Mutating a minibinder against a periplasmic heavy metal sensor

The target was a periplasmic heavy metal sensor from Porphyromonas crevioricanis: MRKILLPLYLGLQLLWLCCPDSLSAQETSRGRCPAGPWYKKACIEYETFVLKELQLTDDETRAFLPLMRVYDRRRVDCMRSALRLRREIETKVNPTDREIDDLLDQLYEAKLSSIEIQKEYYDKLKGVIPRQKILKLSRLSRKFVSTKLMSDDH

The starting design was an 84-residue minibinder: SLKEIAEKAQNGELDAKDALKEVKAVFRKNLDDLTLSDLDTLDDIRVAMEDNADESDPEAQKAIATLSAIIYGLEMRFFDSFKQ

Predicted structure:
């Protein structure tokens, strides 16, 4: 089992090299610049953690990683839109009722979109990895953070 | 609080290792109390750590990388909570 992890790490590196959308699309974000070197490093670390926890076969990994990258990007974009909207709501001076309605409508649309994105991700994952691994994936973001918070890093 | 940690890091009163340690202490007590504003404050702390750290200091760079991973994981976790 541990000797399988090295090929998975190599596959992760190759997929990053072969996935140019994630490399080029990040430089021109108008709201924030999410594509700094720190972001790429953190993304690779999270992806490595997910692959280790799910113990995917090589075939599952090759199909899963492109899908995860597309949907992780869509989820981050959706969340950052919600952040921008909430910040605008909190800082807008003397908004009219119509301006408030427009901002809240956009915020709730972002929330609905995030649910739709996750459902679409689940539906596509059903053809790629076993259902038990899909359930585990839904808990891995919390586990990743908990692991980092409890690590003393020497 | 996270805002106090950010102010100290920006003023040079906390180095990267100590800033990370204080961030960890905040979240160890209240893991589920993340807000969107907290993500902005964590990013401010990360920027301050990068601005003040020596690029050749491996311990500082490791602390920055760890906070960066925490921020990324919290974005993924916030999205999971946001959907629920």
């Amino acid at each position: 089992m541990r000797k399988i992890l090295l090929p998975l790490y190599l596959g992760l590196q190759l997929l990053w090299l072969c996935c140019p959308d994630s490399l080029s699309a990040q430089e021109t974000s108008r709201g924030r610049c999410p594509a700094g070197p720190w972001y790429k490093k953190a993304c690779i670390e999270y992806e490595t953690f997910v692959l280790k926890e799910l113990q995917l076969t090589d075939d599952e990994t090759r199909a899963f990683l492109p899908l995860m990258r597309v949907y992780d990007r869509r989820r981050v974009d959706c969340m950052r839109s919600a952040l921008r909207l909430r910040r605008e709501i909190e800082t807008k001076v003397n908004p009219t009722d119509r301006e408030i309605d427009d901002l809240l409508d956009q915020l709730y649309e972002a929330k609905l979109s995030s649910i739709e994105i996750q459902k679409e991700y689940y539906d596509k994952l059903k053809g790629v990895i076993p259902r038990q691994k899909i359930l585990k994936l839904s808990r891995l973001s919390r586990k990743f953070v908990s692991t980092k918070l409890m690590s003393d890093d020497h | 609080s996270l805002k106090e940690i950010a102010e100290k890091a920006q003023n040079g009163e906390l180095d990267a290792k100590d800033a990370l340690k204080e961030v960890k202490a905040v979240f160890r007590k209240n893991l589920d109390d993340l807000t969107l504003s907290d993500l902005d404050t964590l990013d401010d702390i990360r920027v301050a750590m990068e601005d003040n750290a020596d690029e050749s200091d491996p311990e500082a760079q490791k602390a920055i990388a760890t906070l960066s991973a925490i921020i990324y994981g919290l974005e993924m976790r916030f999205f999971d909570s946001f959907k629920q």

The site was mostly helical, mixing hydrophobic target residues such as Tyr46, Met79, Leu83, Phe144 and Leu149 with positively charged ones such as Arg75, Arg87 and Arg142. The binder's fourth helix supplied most of the interface, helped by its second and third. All structures and binding outcomes here came from computation, and none was measured. Each variant was made from, and compared with, the best design so far, called the template.

1. Changing aspartate 32 to alanine and aspartate 40 to glutamate left predicted binding about the same. In the second helix, Ala32 gave up a salt bridge to the target's Arg142. In the third, Glu40 still paired with target Arg87 but no longer with target Arg32. The lost charge pairs apparently contributed little.

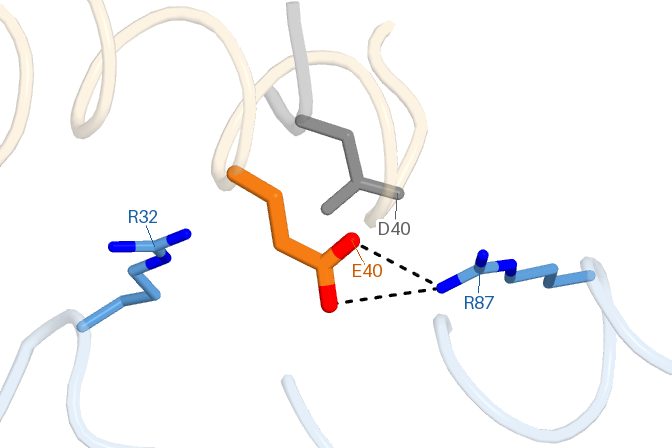
Aspartate 40 to glutamate, with the old side chain gray, the new one orange, and the target's Arg32 and Arg87 blue. The close-ups each come from a single predicted structure, whose polar contacts are dashed; some don't hold up in repeat predictions, and the text doesn't count them.

2. Methionine 76 to leucine, with phenylalanine 82 to methionine, was computed to be neutral. Both sat in the fourth helix. Leu76 stayed against the target's Tyr46 and exchanged its Asp72 for Arg75 and Val76. Met82 reached only target Ser114, where the ring had also met Ala82 and Lys111.

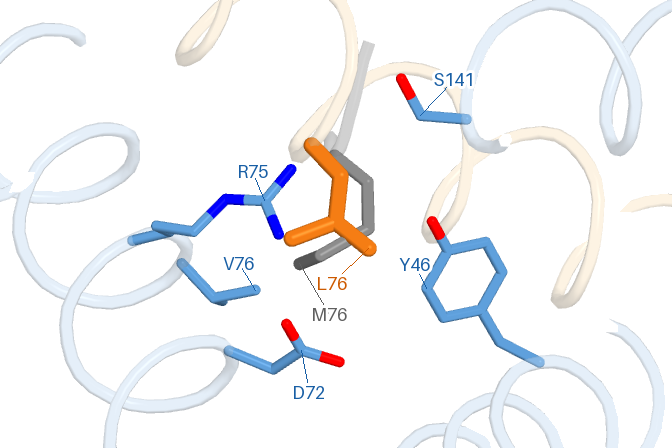
Methionine 76 to leucine, among the target's Tyr46, Asp72, Arg75 and Val76.

3. A variant combining methionine 76 to leucine with arginine 77 to methionine was predicted to bind more tightly. Leu76 sat as in variant 2. Met77 lay against the target's Ser141 and Arg142, as arginine had, but brought no positive charge close to Arg142. Relief of that repulsion was a plausible cause, although neither mutation was tried alone. This variant became the template.

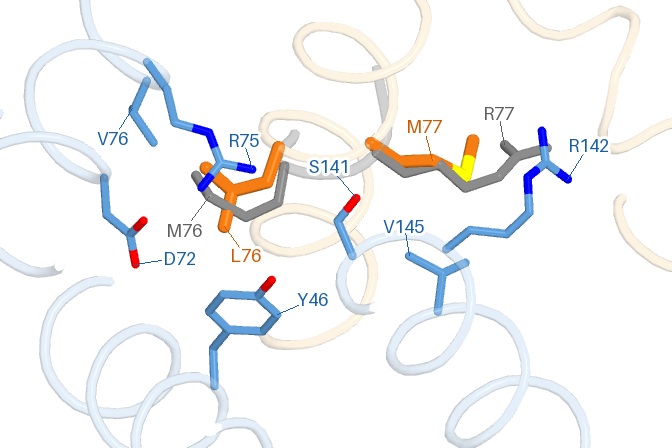
Methionine 76 to leucine and arginine 77 to methionine, near the target's Tyr46, Arg75, Ser141 and Arg142.

4. Glycine 73 to alanine plus methionine 77 to tyrosine was computed to be unfavorable. Gly73, in the fourth helix, had only grazed the target's Ser141, Phe144 and Val145, whereas alanine's methyl group pressed on its Tyr46 and Phe144. Tyr77 kept methionine's partners. Extra bulk at either position may have disturbed the seating of the helix.

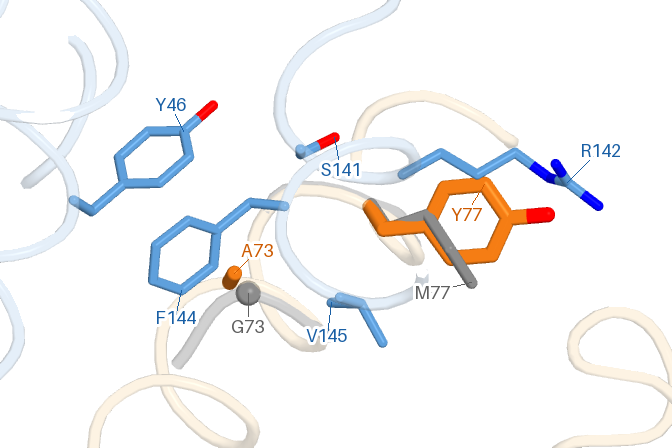
Glycine 73 to alanine and methionine 77 to tyrosine, with the target's Tyr46, Ser141, Arg142 and Phe144.

5. With lysine 17 to arginine and isoleucine 70 to tryptophan, the design was predicted to bind more weakly. Position 17 had no lasting target contact either way. Trp70 kept the target's Lys148 and added its Leu149, but the binder's neighboring Ala69 and Ile71 lost touch with target Lys148 and Trp38, respectively. The large ring may have nudged the fourth helix aside.

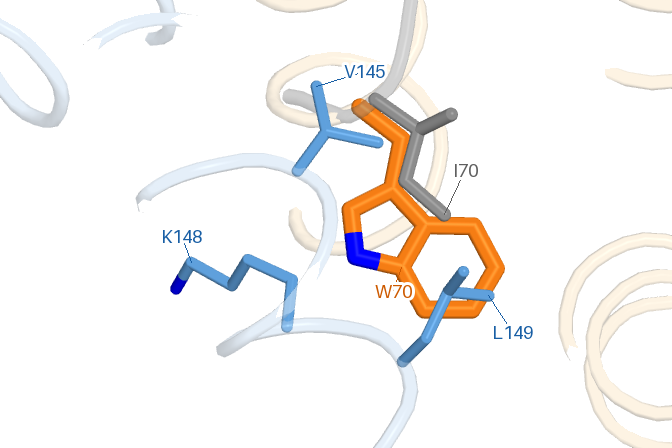
Isoleucine 70 to tryptophan, beside the target's Val145, Lys148 and Leu149.

6. Leucine 36 to alanine and phenylalanine 82 to aspartate made little difference to predicted binding. In the third helix, Ala36 retained the target's Leu83 but fell short of its Met79 and Arg86. The binder's Phe82 had only brushed the target in this template, and aspartate made no stable contact, so there was probably little to lose there.

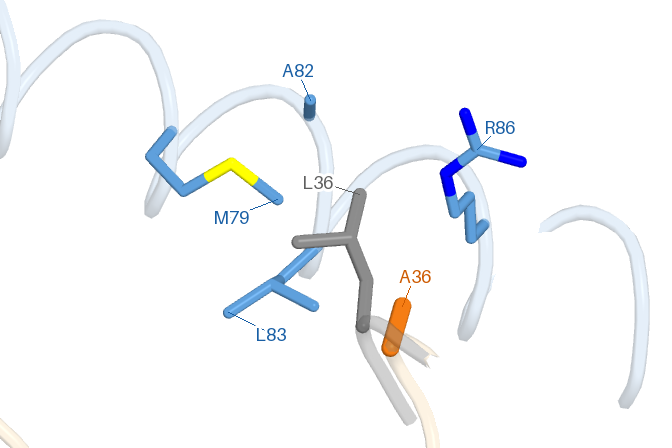
Leucine 36 to alanine, facing the target's Met79, Leu83 and Arg86.

7. Pairing aspartate 40 to glutamate with glycine 73 to alanine was computed to be unfavorable. Glu40 preserved the salt bridge to target Arg87. Ala73 again met target Phe144, and the binder's Ala69 parted from target Lys148. Because glutamate had been tolerated in variant 1, the added methyl group was the likelier cause.

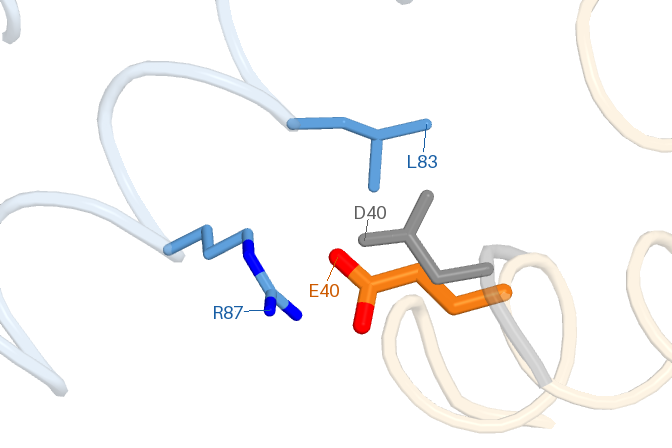
Aspartate 40 to glutamate, next to the target's Leu83 and Arg87.

8. The variant carrying leucine 39 to methionine and tyrosine 72 to methionine was predicted to bind more weakly. Each kept its target partners: Leu83 for position 39, and Tyr39, Ala42, Cys43 and Tyr46 for position 72. Farther off, the binder's Lys24 lost polar links to target Ser151 and Asp153. The local contacts did not explain the decline.

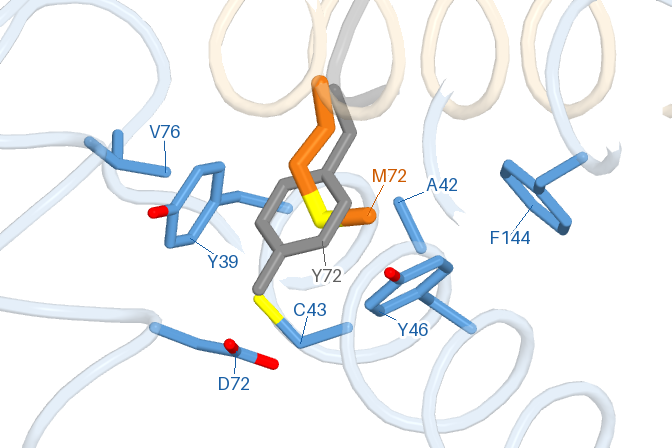
Tyrosine 72 to methionine, against the target's Tyr39, Ala42, Cys43 and Tyr46.

9. Aspartate 40 to threonine, together with tyrosine 72 to methionine, was computed to be neutral. Thr40 surrendered the salt bridge to target Arg87, while Met72 held the target's Ala42, Cys43 and Tyr46 but not its Tyr39. Methionine could evidently be accommodated at 72, suggesting that variant 8 suffered from the binder's Met39 or from the combination.

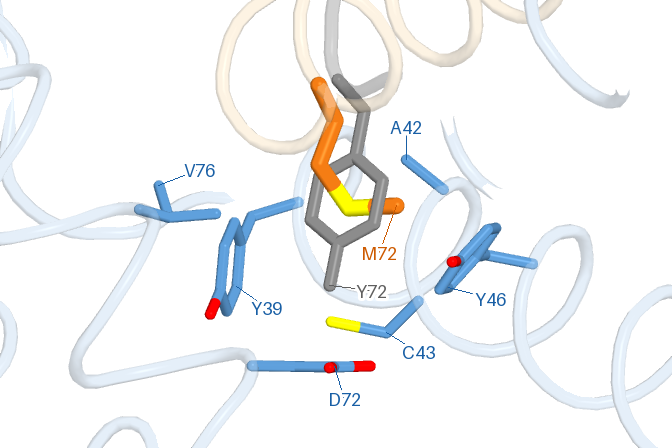
Tyrosine 72 to methionine, with the target's Tyr39, Ala42, Cys43, Tyr46 and Val76.

10. Predicted binding held steady after leucine 36 to alanine and aspartate 40 to leucine. Ala36 touched only the target's Arg86. Leu40 replaced a salt bridge with nonpolar contact along target Leu83 and Arg87, which is chemically reasonable because arginine has a hydrocarbon stalk beneath its charged tip.

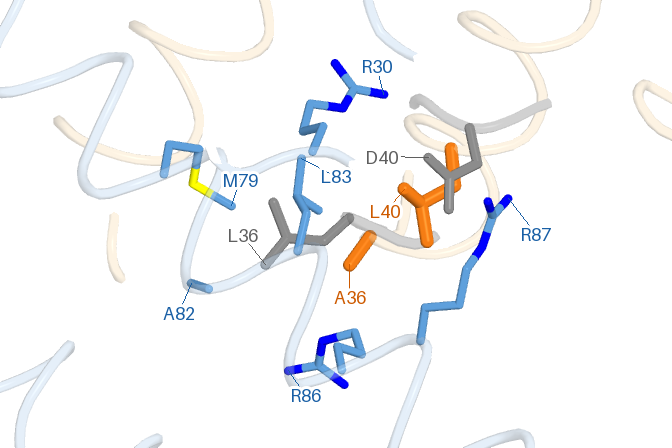
Leucine 36 to alanine and aspartate 40 to leucine, along the target's Met79, Leu83, Arg86 and Arg87.

11. Phenylalanine 27 to leucine with aspartate 40 to isoleucine was computed to be favorable. Leu27, in the second helix, stayed on the target's Leu149. Ile40 lost aspartate's salt bridge and rested on target Arg86 and Arg87, while the binder's Asp43 and Asp44 formed new bridges to target Arg80 and Arg87, respectively. The third helix may have settled better, but the gain could not be assigned to either mutation. Both were carried into the new template.

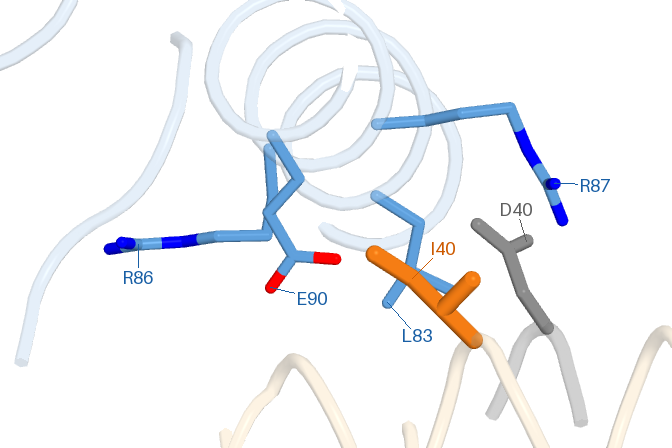
Aspartate 40 to isoleucine, near the target's Leu83, Arg86, Arg87 and Glu90.

12. A variant with serine 37 to alanine and alanine 69 to glutamate was predicted to bind about as tightly as the template. Ala37 lost a hydrogen bond to target Glu90. Glu69 reached beyond the target's Phe144 to its Ala42 and formed a salt bridge with its Lys148, but also approached its negatively charged Glu45. Gains and losses may have canceled.

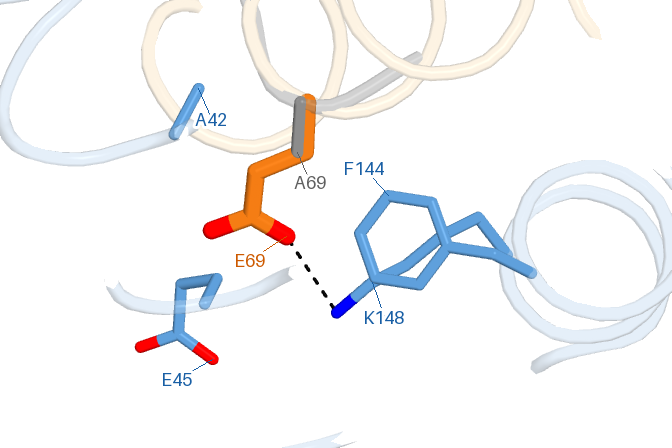
Alanine 69 to glutamate, among the target's Ala42, Glu45, Phe144 and Lys148.

13. After serine 37 to histidine and glycine 73 to leucine, the design was predicted to bind far more weakly. His37 maintained the hydrogen bond to target Glu90. Leu73 pushed against the target's Tyr46 and Phe144, and distant contacts were lost, including those of the binder's Lys24 with target Lys148 and Leu149. As with alanine, a side chain at 73 probably propped the helix away from the surface.

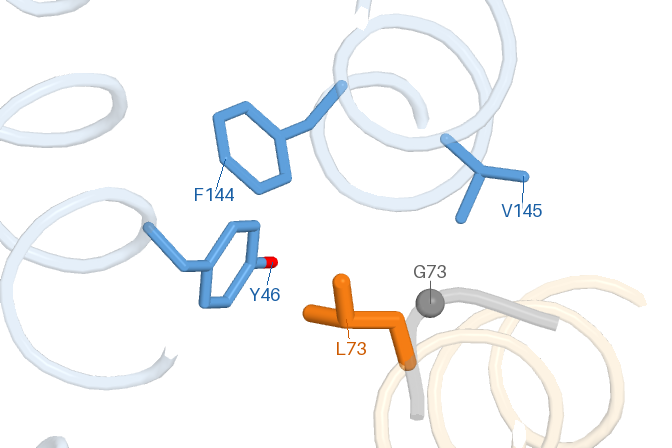
Glycine 73 to leucine, beside the target's Tyr46, Phe144 and Val145.

14. Arginine 28 to aspartate and leucine 31 to phenylalanine, both in the second helix, were computed to be neutral together. Asp28 lost a hydrogen bond to the backbone of target Leu149 and contact with target Met150. Phe31 spread from the target's Leu149 onto its Arg142 and Val145, perhaps making up the difference.

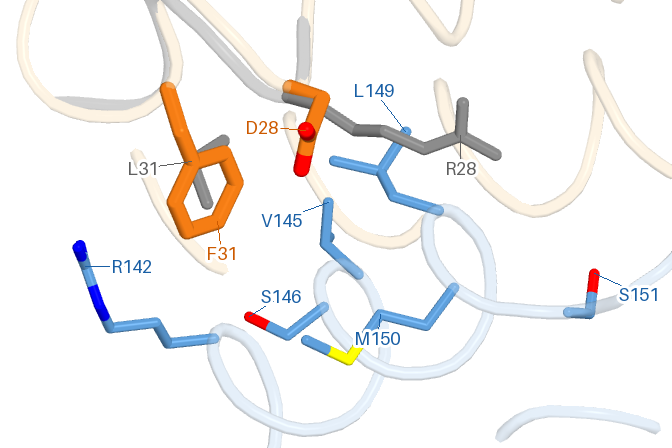
Leucine 31 to phenylalanine and arginine 28 to aspartate, with the target's Arg142, Val145, Leu149 and Met150.

15. Changing methionine 77 to serine and phenylalanine 82 to glutamine left predicted binding essentially unchanged. Ser77 merely skimmed target Ser141 and no longer lay on target Arg142, while position 82 had no stable contact before or after. This suggested that avoiding positive charge at 77 mattered more than methionine's packing.

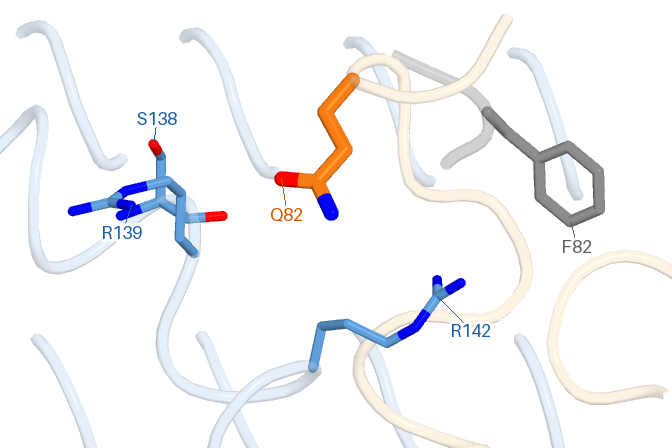
Phenylalanine 82 to glutamine, with the old binder overlaid on the new pose near the target's Ser138, Arg139 and Arg142.

16. Isoleucine 40 to leucine plus glutamate 59 to glutamine was computed to be neither favorable nor unfavorable. Leu40 kept the target's Arg86 and Arg87 and added its Leu83, and position 59 made no lasting contact in either form. The exact branching at 40 seemed unimportant.

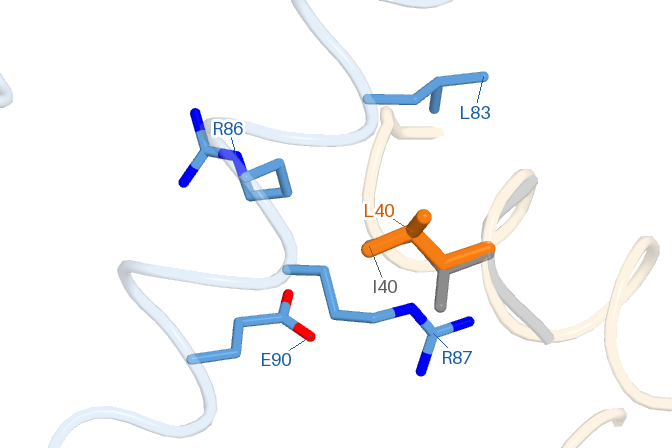
Isoleucine 40 to leucine, facing the target's Leu83, Arg86 and Arg87.

17. Arginine 28 to isoleucine with leucine 76 to threonine gave much the same predicted binding. Ile28 still touched the target's Leu149 and Met150, without the backbone hydrogen bond. Thr76 stayed on target Tyr46 and hydrogen-bonded to target Arg75, which lost its salt bridge to the binder's Asp80. The polar contacts may simply have been traded.

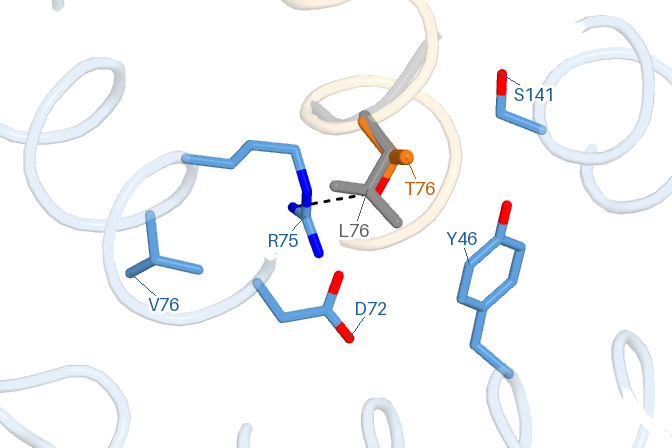
Leucine 76 to threonine, among the target's Tyr46, Arg75, Val76 and Ser141.

18. Isoleucine 40 to aspartate and arginine 46 to glutamine were computed to be neutral as a pair. Asp40 regained its salt bridge to target Arg87 as the binder's Asp44 lost its own. Gln46 largely left target Trp38, which the binder's Glu50, Gln61 and Ile64 now touched. That aspartate could return without clear cost cautioned against crediting Ile40 alone for variant 11.

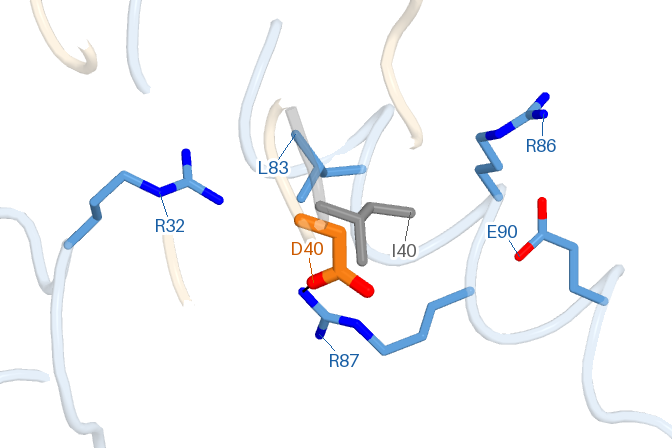
Isoleucine 40 to aspartate, next to the target's Leu83, Arg86 and Arg87.

The best design was variant 11, which carried Leu27, Ile40, Leu76 and Met77. It was predicted to bind far more tightly than the starting design, and its interface was modeled with confidence.

Its sequence was: SLKEIAEKAQNGELDAKDALKEVKAVLRKNLDDLTLSDLITLDDIRVAMEDNADESDPEAQKAIATLSAIIYGLELMFFDSFKQ

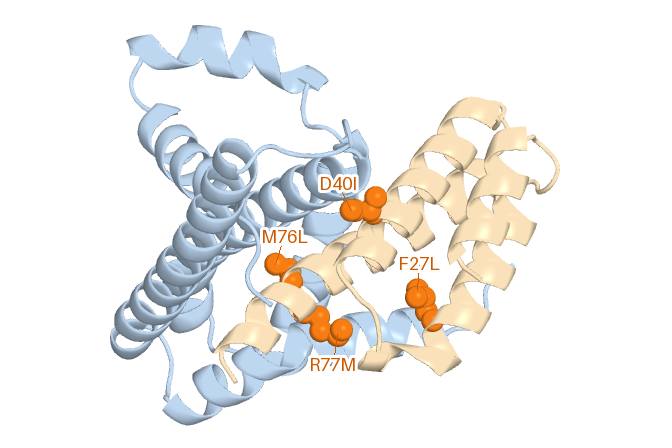
The whole final complex, with the target pale blue, the binder pale orange, and side chains that differ from the start as orange spheres.

The predictions favored a binder whose fourth helix lay close to the target and presented mostly hydrophobic side chains. Binder Tyr72 and Leu76 covered the area around target Tyr46, Leu74 met target Val145, and Phe78 and Phe79 met target Met79. On the flanks, binder Leu27 and Leu31 gathered at target Leu149, while binder Leu36, Leu39 and Ile40 lined the target's Leu83, Arg86 and Arg87. Acidic binder residues at 32, 43, 44, 75 and 80 answered the target's arginines. Several of these positions were never varied, so their importance was inferred from contacts alone.

The clearest predicted preferences, though drawn from paired mutations, were glycine at binder position 73 and an uncharged, nonaromatic residue at 77. Positions 28, 36, 40, 76 and 82 were forgiving. The things to avoid were a side chain at 73, positive charge beside target Arg142 and, less certainly, tryptophan at 70 or methionine at 39. Overall, the predictions appeared to reward a close fit and compatible charges more than added contact.